Client: The target is the SIS domain of glutamine--fructose-6-phosphate aminotransferase [isomerizing] from Wigglesworthia glossinidia brevipalpis.

Target sequence: FNKTIKYIKHIKLVACGSSYNSAMVSKYWFEKFAGLSCNIEIASEFCYRKIVICKNSLLIFLSQSGETADILSALRLIKKFNYVFSISICNTPESSLIRESEISILTHAGVEISVASTKTFTTQLTALLMLISHICYIRKI

Starting minibinder: SSPVERMFRGEGKWSPSELREMFKTLMLEGVRWYRGSVAKNLNTPSNRRLYRLVTKVIRELEAAQ

Folding the sequences together gives this model.
Amino acid sequence: FNKTIKYIKHIKLVACGSSYNSAMVSKYWFEKFAGLSCNIEIASEFCYRKIVICKNSLLIFLSQSGETADILSALRLIKKFNYVFSISICNTPESSLIRESEISILTHAGVEISVASTKTFTTQLTALLMLISHICYIRKI
Amino acid sequence: SSPVERMFRGEGKWSPSELREMFKTLMLEGVRWYRGSVAKNLNTPSNRRLYRLVTKVIRELEAAQ
Repeated sequence: FNKTIKYIKHIKLVACGSSYNSAMVSKYWFEKFAGLSCNIEIASEFCYRKIVICKNSLLIFLSQSGETADILSALRLIKKFNYVFSISICNTPESSLIRESEISILTHAGVEISVASTKTFTTQLTALLMLISHICYIRKI
Repeated sequence: SSPVERMFRGEGKWSPSELREMFKTLMLEGVRWYRGSVAKNLNTPSNRRLYRLVTKVIRELEAAQ
């Protein structure tokens, strides 16, 4: 995994619903701090639209439950390609998304940060920021 | 040097309190940027709700220790 990250040039975030807001903030961080091109895909459109996945792309799937049908469909679609690299970020242990992902990050950071709607947003941002920091470390930025 | 660069280079040498403060700073930068982006079009009820939500997140981050 770390060797693959060293050569990544493009980030593609796959999200549904409120996870789109976390993806938008993460796009800002990826572009500003990691210097990586970053695009956001809506999971429902991903499954019905023929997309182009550039060489050296990392796909990041965002889901709180890990049971979002469109997210799971998108993951299963890209796994048919041996050259596609992906990470899933999910708040639910042992969910379908976690079980089907080769690499995943569980997001159950402290309960004291937020109430229901803000908690999901903040928790996803925490995981994304940790991932971005790790990517920057590997790439020696 | 950038905040991410400082965090990267000092990851193993930073005190727990310094790491928490840097993390809070980066979180606030991103969320404040996004609030500014949402503020460019407050003509829809959904964008007004989103602005209020992001503002609440900012206040919670500012209060966190």

Consultant: Every structure and outcome here is computed rather than measured, with each effect judged by comparing predicted interfaces.

Client: How would you categorise Y34→W, in the binder's second helix: affinity-enhancing, affinity-reducing or affinity-neutral?

Consultant: Affinity-reducing, by prediction. Like tyrosine, tryptophan hydrogen-bonds to target N21 and rests against N21, M24 and V25, so the contacts don't explain the loss. The starting design remains the template, the best so far and the base for the next edit.

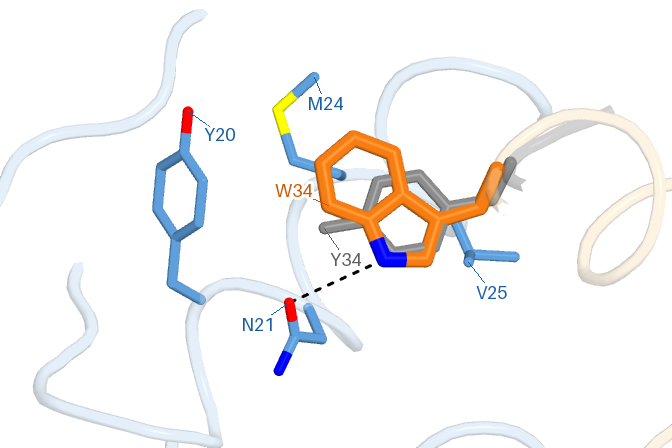
Y34→W, with the old side chain in gray, the new one in orange and target Y20, N21, M24 and V25 in blue. Here and below, any dashes link polar atoms that lie close in one sampled model; the description keeps to bonds found in a majority of the models.

Client: Predict the effect of F23→D, in the same helix, on complex formation.

Consultant: Complex formation is predicted to be strongly disfavoured. Phenylalanine lies against T126 and L129 on a target helix, whereas the aspartate design cannot be placed reliably. A charged group is probably a poor substitute on this largely nonpolar surface. F23 stays.

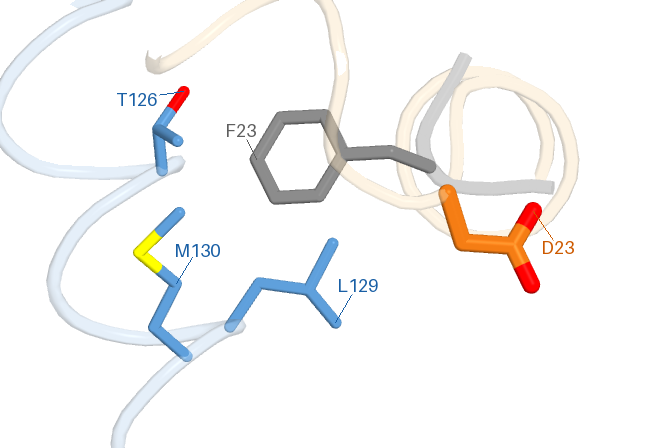
F23→D with target T126, L129 and M130.

Client: What verdict would you give L50→F, in the third helix?

Consultant: Unfavourable; predicted binding goes down. Leucine touches target N21. With phenylalanine the binder's position is uncertain, so crowding by the larger ring is only a guess. The template keeps L50.

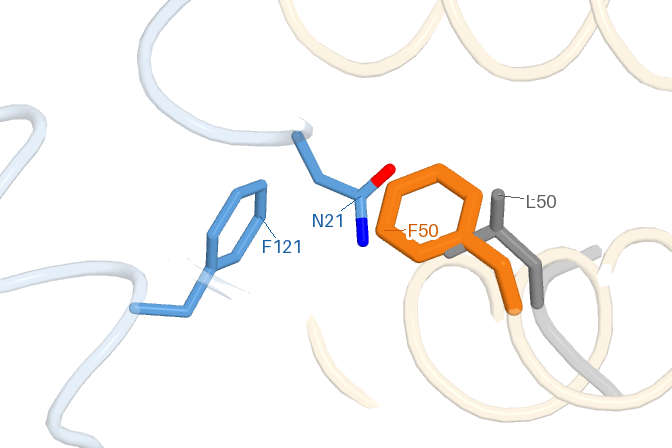
L50→F with target N21 and F121.

Client: Estimate whether E60→H, further along that helix, improves, impairs or maintains binding.

Consultant: It is expected to maintain binding. Glutamate hydrogen-bonds to target T118, while histidine finds no lasting partner, which suggests that this bond contributes little. With nothing gained, the template is unchanged.

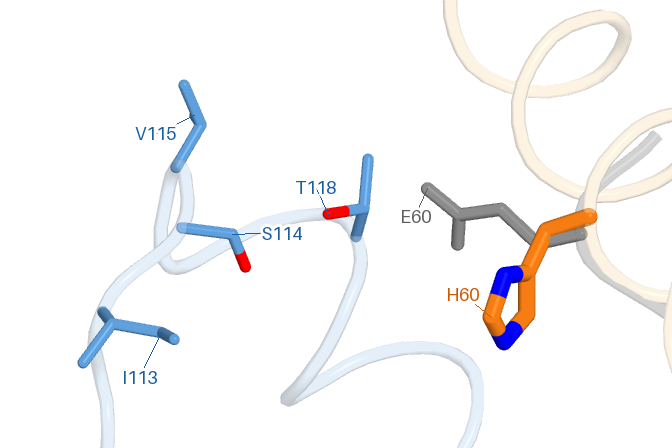
E60→H with target I113, S114, V115 and T118.

Client: Can you tell me whether W33→M, in the second helix, improves or worsens binding?

Consultant: It worsens predicted binding. Tryptophan spans target M24 and Y28, but methionine reaches only Y28. Binder M27 also loses target L129 and binder L50 loses target N21, although binder E60 gains a hydrogen bond to target S117. The broad ring seems to cover this patch better than a thin, flexible chain, so W33 stays.

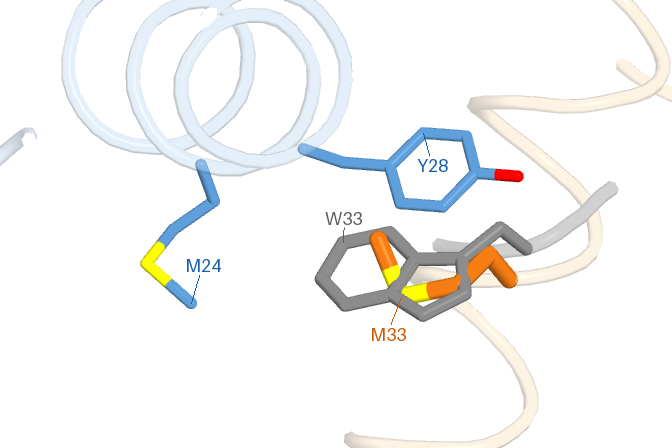
W33→M with target M24 and Y28.

Client: Does S2→T, in the loop at the binder's start, weaken binding?

Consultant: No, predicted binding looks unaffected. Neither serine nor threonine stays in touch with the target. A hydrogen bond appears between the backbones of binder F8 and target Y137, without evident benefit, and the edit is not kept.

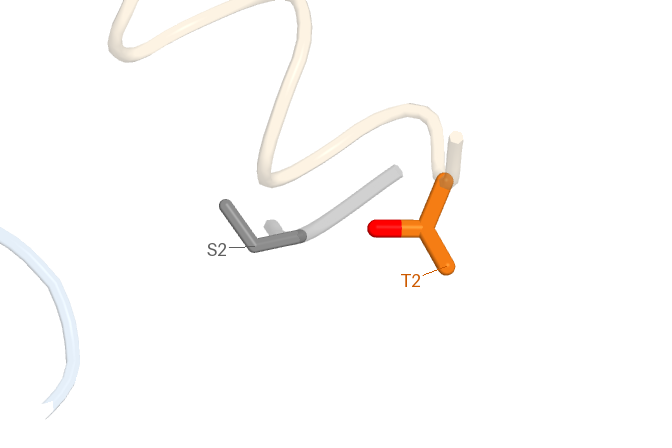
S2→T, with the old binder laid onto the new pose and no target residue near enough to draw.

Client: Is M7→F, in the first helix, affinity-enhancing, affinity-reducing or affinity-neutral?

Consultant: It is predicted to be affinity-enhancing. Methionine only grazes target S133, whereas phenylalanine settles against it, and binder M27 picks up target T122. The rigid ring plausibly fills space beside the small serine that methionine leaves open. This design becomes the template.

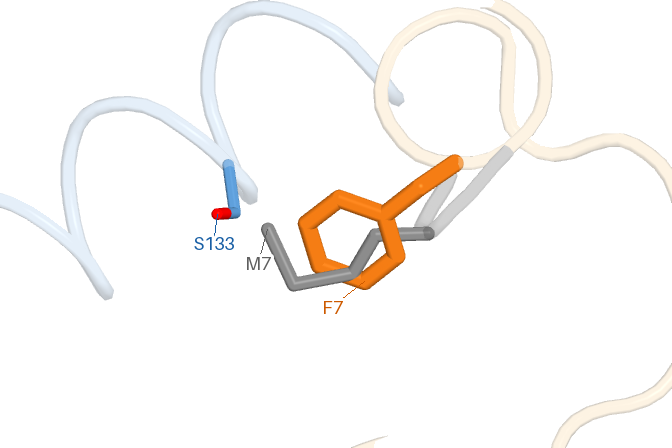
M7→F with target S133.

Client: What do you predict for complex formation with L26→V, in the second helix?

Consultant: Complex formation is predicted to be favoured. Valine keeps the hydrogen bond from its backbone to target W29 and the contacts with target F33 and L129, and now also nestles against W29. Binder M27 loses target T122. A compact, branched side chain may fit better among these aromatic rings. V26 joins F7 in the template.

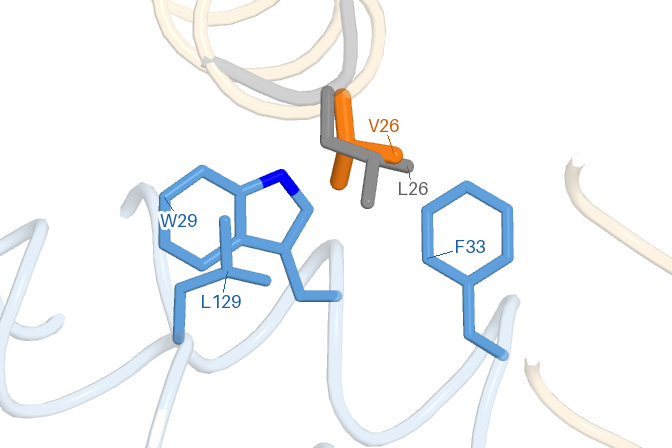
L26→V with target W29, F33 and L129.

Client: What is your verdict on V26→M at that same position?

Consultant: Unfavourable; modelled binding goes down. Like leucine, methionine retains the backbone hydrogen bond and touches target F33 and L129, but lacks valine's snug fit against W29. Binder L53 trades target A116 for S117, and binder K56 gains target V115. Both longer side chains fare worse than valine, which suggests a site with limited room. V26 stays.

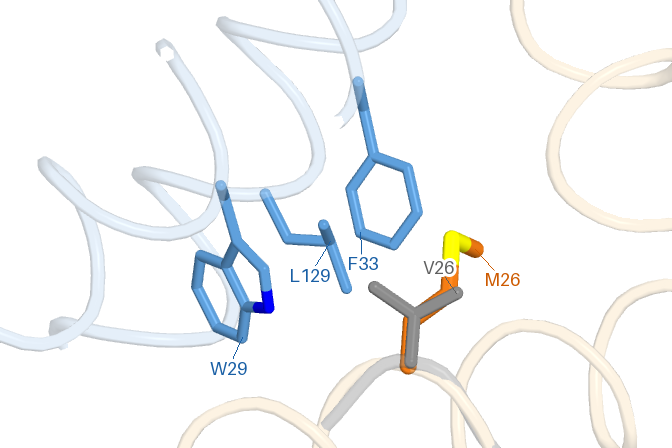
V26→M with target W29, F33 and L129.

Client: Would F8→D, in the first helix, improve, impair or maintain binding?

Consultant: It is expected to impair binding severely. In the template, phenylalanine covers target F33, S133 and C136, while aspartate keeps only F33. Binder F7 gains target F33, and binder L53 loses target A116. The likely cost is less coverage combined with a charge beside nonpolar groups. The template keeps F8.

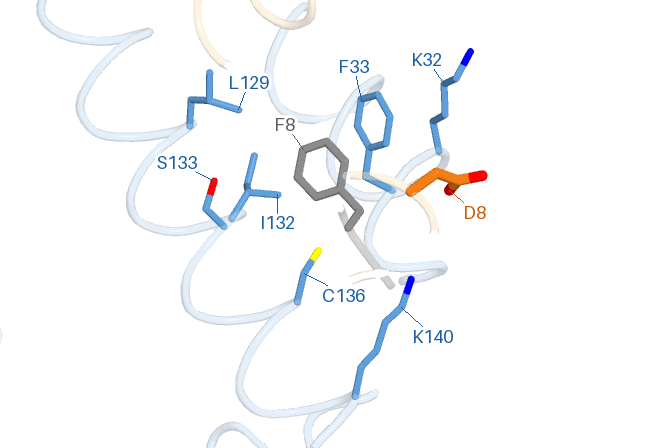
F8→D with nearby target residues, including F33, S133 and C136.

Client: Does M27→Y, in the second helix, improve or worsen binding?

Consultant: It greatly worsens predicted binding. Tyrosine keeps methionine's contacts with target W29, L125 and L129, adds I113 and T122, and hydrogen-bonds to the T122 backbone. Binder L53 and V54 gain target F121 and binder V57 gains target T122, while binder F8 loses target S133. These contacts don't account for the drop, though the stiff ring may strain a fit that methionine can bend into. M27 stays.

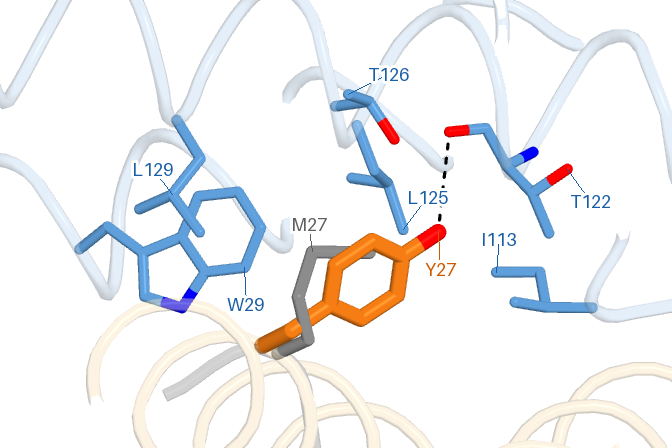
M27→Y with target W29, I113, T122, L125, T126 and L129.

Client: Does Y34→H, in the second helix, weaken binding?

Consultant: Yes, predicted binding falls sharply. Histidine still hydrogen-bonds to target N21 and touches M24 and V25, but no longer lies closely against N21. Elsewhere, binder M27 gains target T122, binder V31 gains target F121, and binder L53 loses target A116. The hydrogen bond is apparently not enough, and the smaller, more polar ring may cover the patch poorly. Y34 stays.

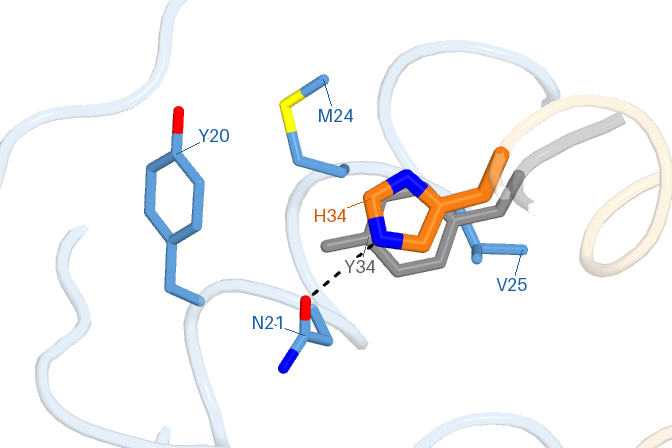
Y34→H with target Y20, N21, M24 and V25.

Client: Categorise F23→I, in that helix too: affinity-enhancing, affinity-reducing or affinity-neutral.

Consultant: Affinity-neutral, as computed. In this template phenylalanine touches target L129 and M130; isoleucine keeps M130 and exchanges L129 for V111 and I113. Binder E5, F7 and F8 gain target F33, L129 and W29, respectively. Meanwhile binder V26 loses its hydrogen bond to target W29 and its contact with F33, and binder M27 loses target W29. Gains and losses may cancel. Given the aspartate result, nonpolar character seems to matter more here than a ring. The template keeps F23.

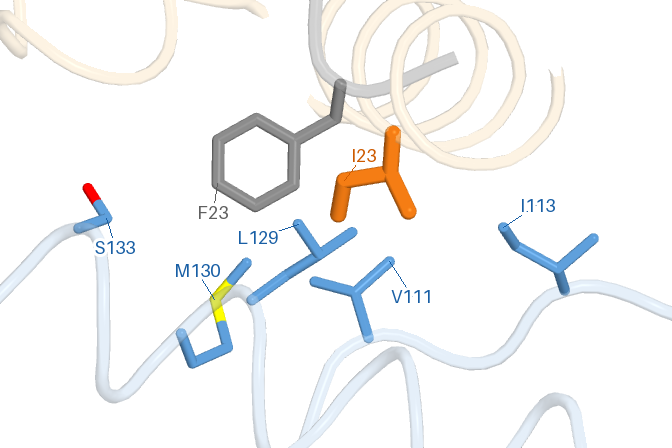
F23→I with target V111, I113, L129, M130 and S133.

Client: Predict how Y34→T affects complex formation.

Consultant: Complex formation is predicted to be heavily disfavoured. The hydrogen bond to target N21 and the contacts with N21, M24 and V25 disappear. The binder sits differently, with threonine against target Y28 instead. Threonine is probably too short to reach tyrosine's patch, which may help orient the binder. The edit is dropped.

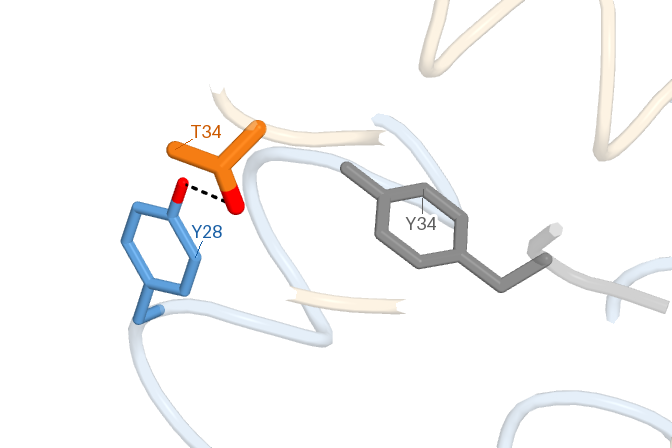
Y34→T with target Y28, the old binder laid onto the new pose.

Client: What verdict does L50→F, in the third helix, get on the current template?

Consultant: Unfavourable; computed binding goes down, as it does on the starting design. Phenylalanine keeps leucine's contact with target N21 and adds F121. Binder V31 also gains target F121 and binder V57 gains target T122, while binder L53 loses target A116. The contacts offer no clear cause, but both results suggest that the ring suits this position less well. L50 stays.

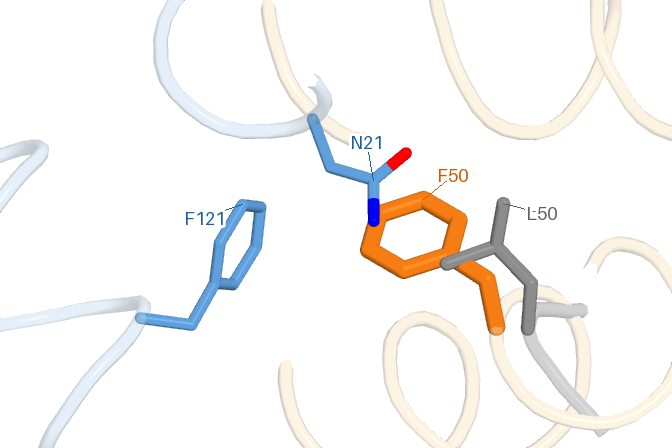
L50→F with target N21 and F121.

Client: Estimate whether F7→T, in the first helix, improves, impairs or maintains binding.

Consultant: It is expected to impair binding greatly. Phenylalanine leans on target S133, but threonine makes no persistent contact. Binder F8 gains target I132, and binder L53 loses target T118. Together with the methionine comparison, this suggests that position 7 needs enough bulk to meet the target helix. F7 stays.

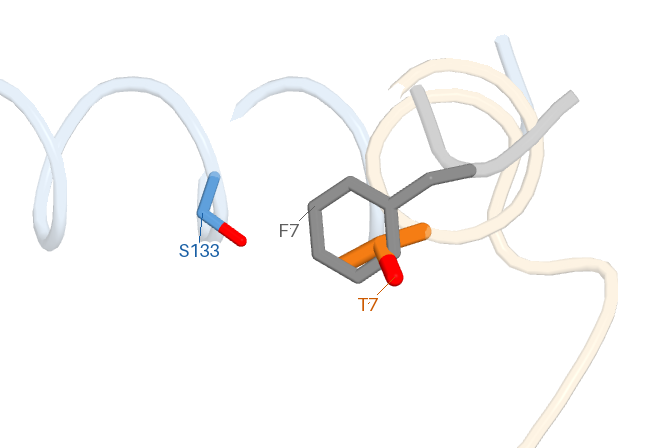
F7→T with target S133.

Client: Can you tell me whether L53→F, in the third helix, improves or worsens binding?

Consultant: It improves predicted binding. Leucine touches target A116 and T118. Phenylalanine keeps T118, gives up A116 and gains S117 and F121, while binder M27 regains target T122. The ring lies where a target loop meets a helix, and aromatic contact with F121 may explain the benefit. This design becomes the template.

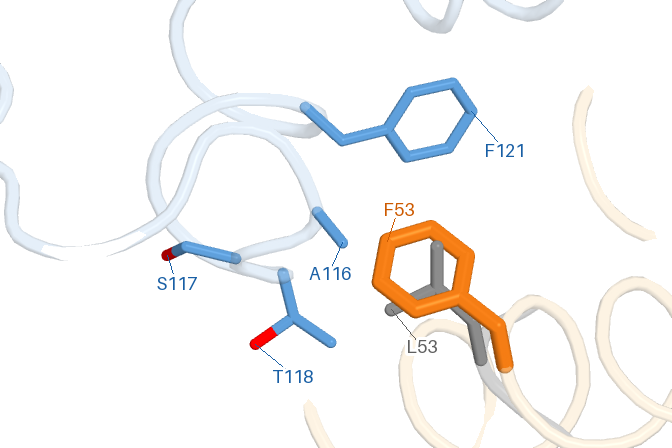
L53→F with target A116, S117, T118 and F121.

Client: Which design is best overall?

Consultant: The one carrying M7→F, L26→V and L53→F. It is predicted to bind far better than the start, and its interface is modelled with confidence.

Its sequence: SSPVERFFRGEGKWSPSELREMFKTVMLEGVRWYRGSVAKNLNTPSNRRLYRFVTKVIRELEAAQ

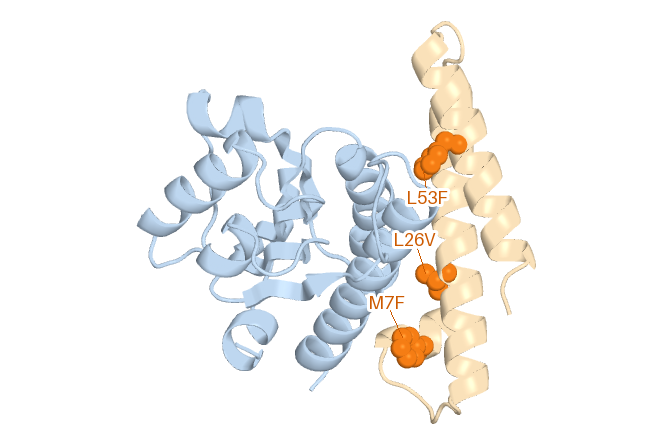
The whole final complex, with the target in pale blue, the binder in pale orange and the side chains from M7→F, L26→V and L53→F as orange spheres.

Client: What does this target want from a binder?

Consultant: The predictions favour a mostly nonpolar face, with side chains sized to each site. On the binder's first helix, that means phenylalanines at 7 and 8, together covering target F33, S133 and C136. On the third, it means phenylalanine at 53, joining binder V57 against target T118 and F121.

On the second helix, they favour a hydrophobic residue at 23, with compact valine at 26 and flexible methionine at 27 against target W29 and L129. Tryptophan at 33 covers target M24 and Y28, and tyrosine at 34 both fits against and hydrogen-bonds to target N21. Binder E29 adds a salt bridge to target K32 and a hydrogen bond to Y28, though no edit tests their worth. Binder positions 2 and 60 tolerate the edits tried.

The predictions argue most strongly against aspartate at binder position 8 or 23, threonine at 7 or 34, histidine at 34 and tyrosine at 27. They also disfavour methionine at 26 or 33, tryptophan at 34 and phenylalanine at 50. Avoid adding bulk merely to gain contacts, since a larger side chain can touch more of this target and still lower predicted binding.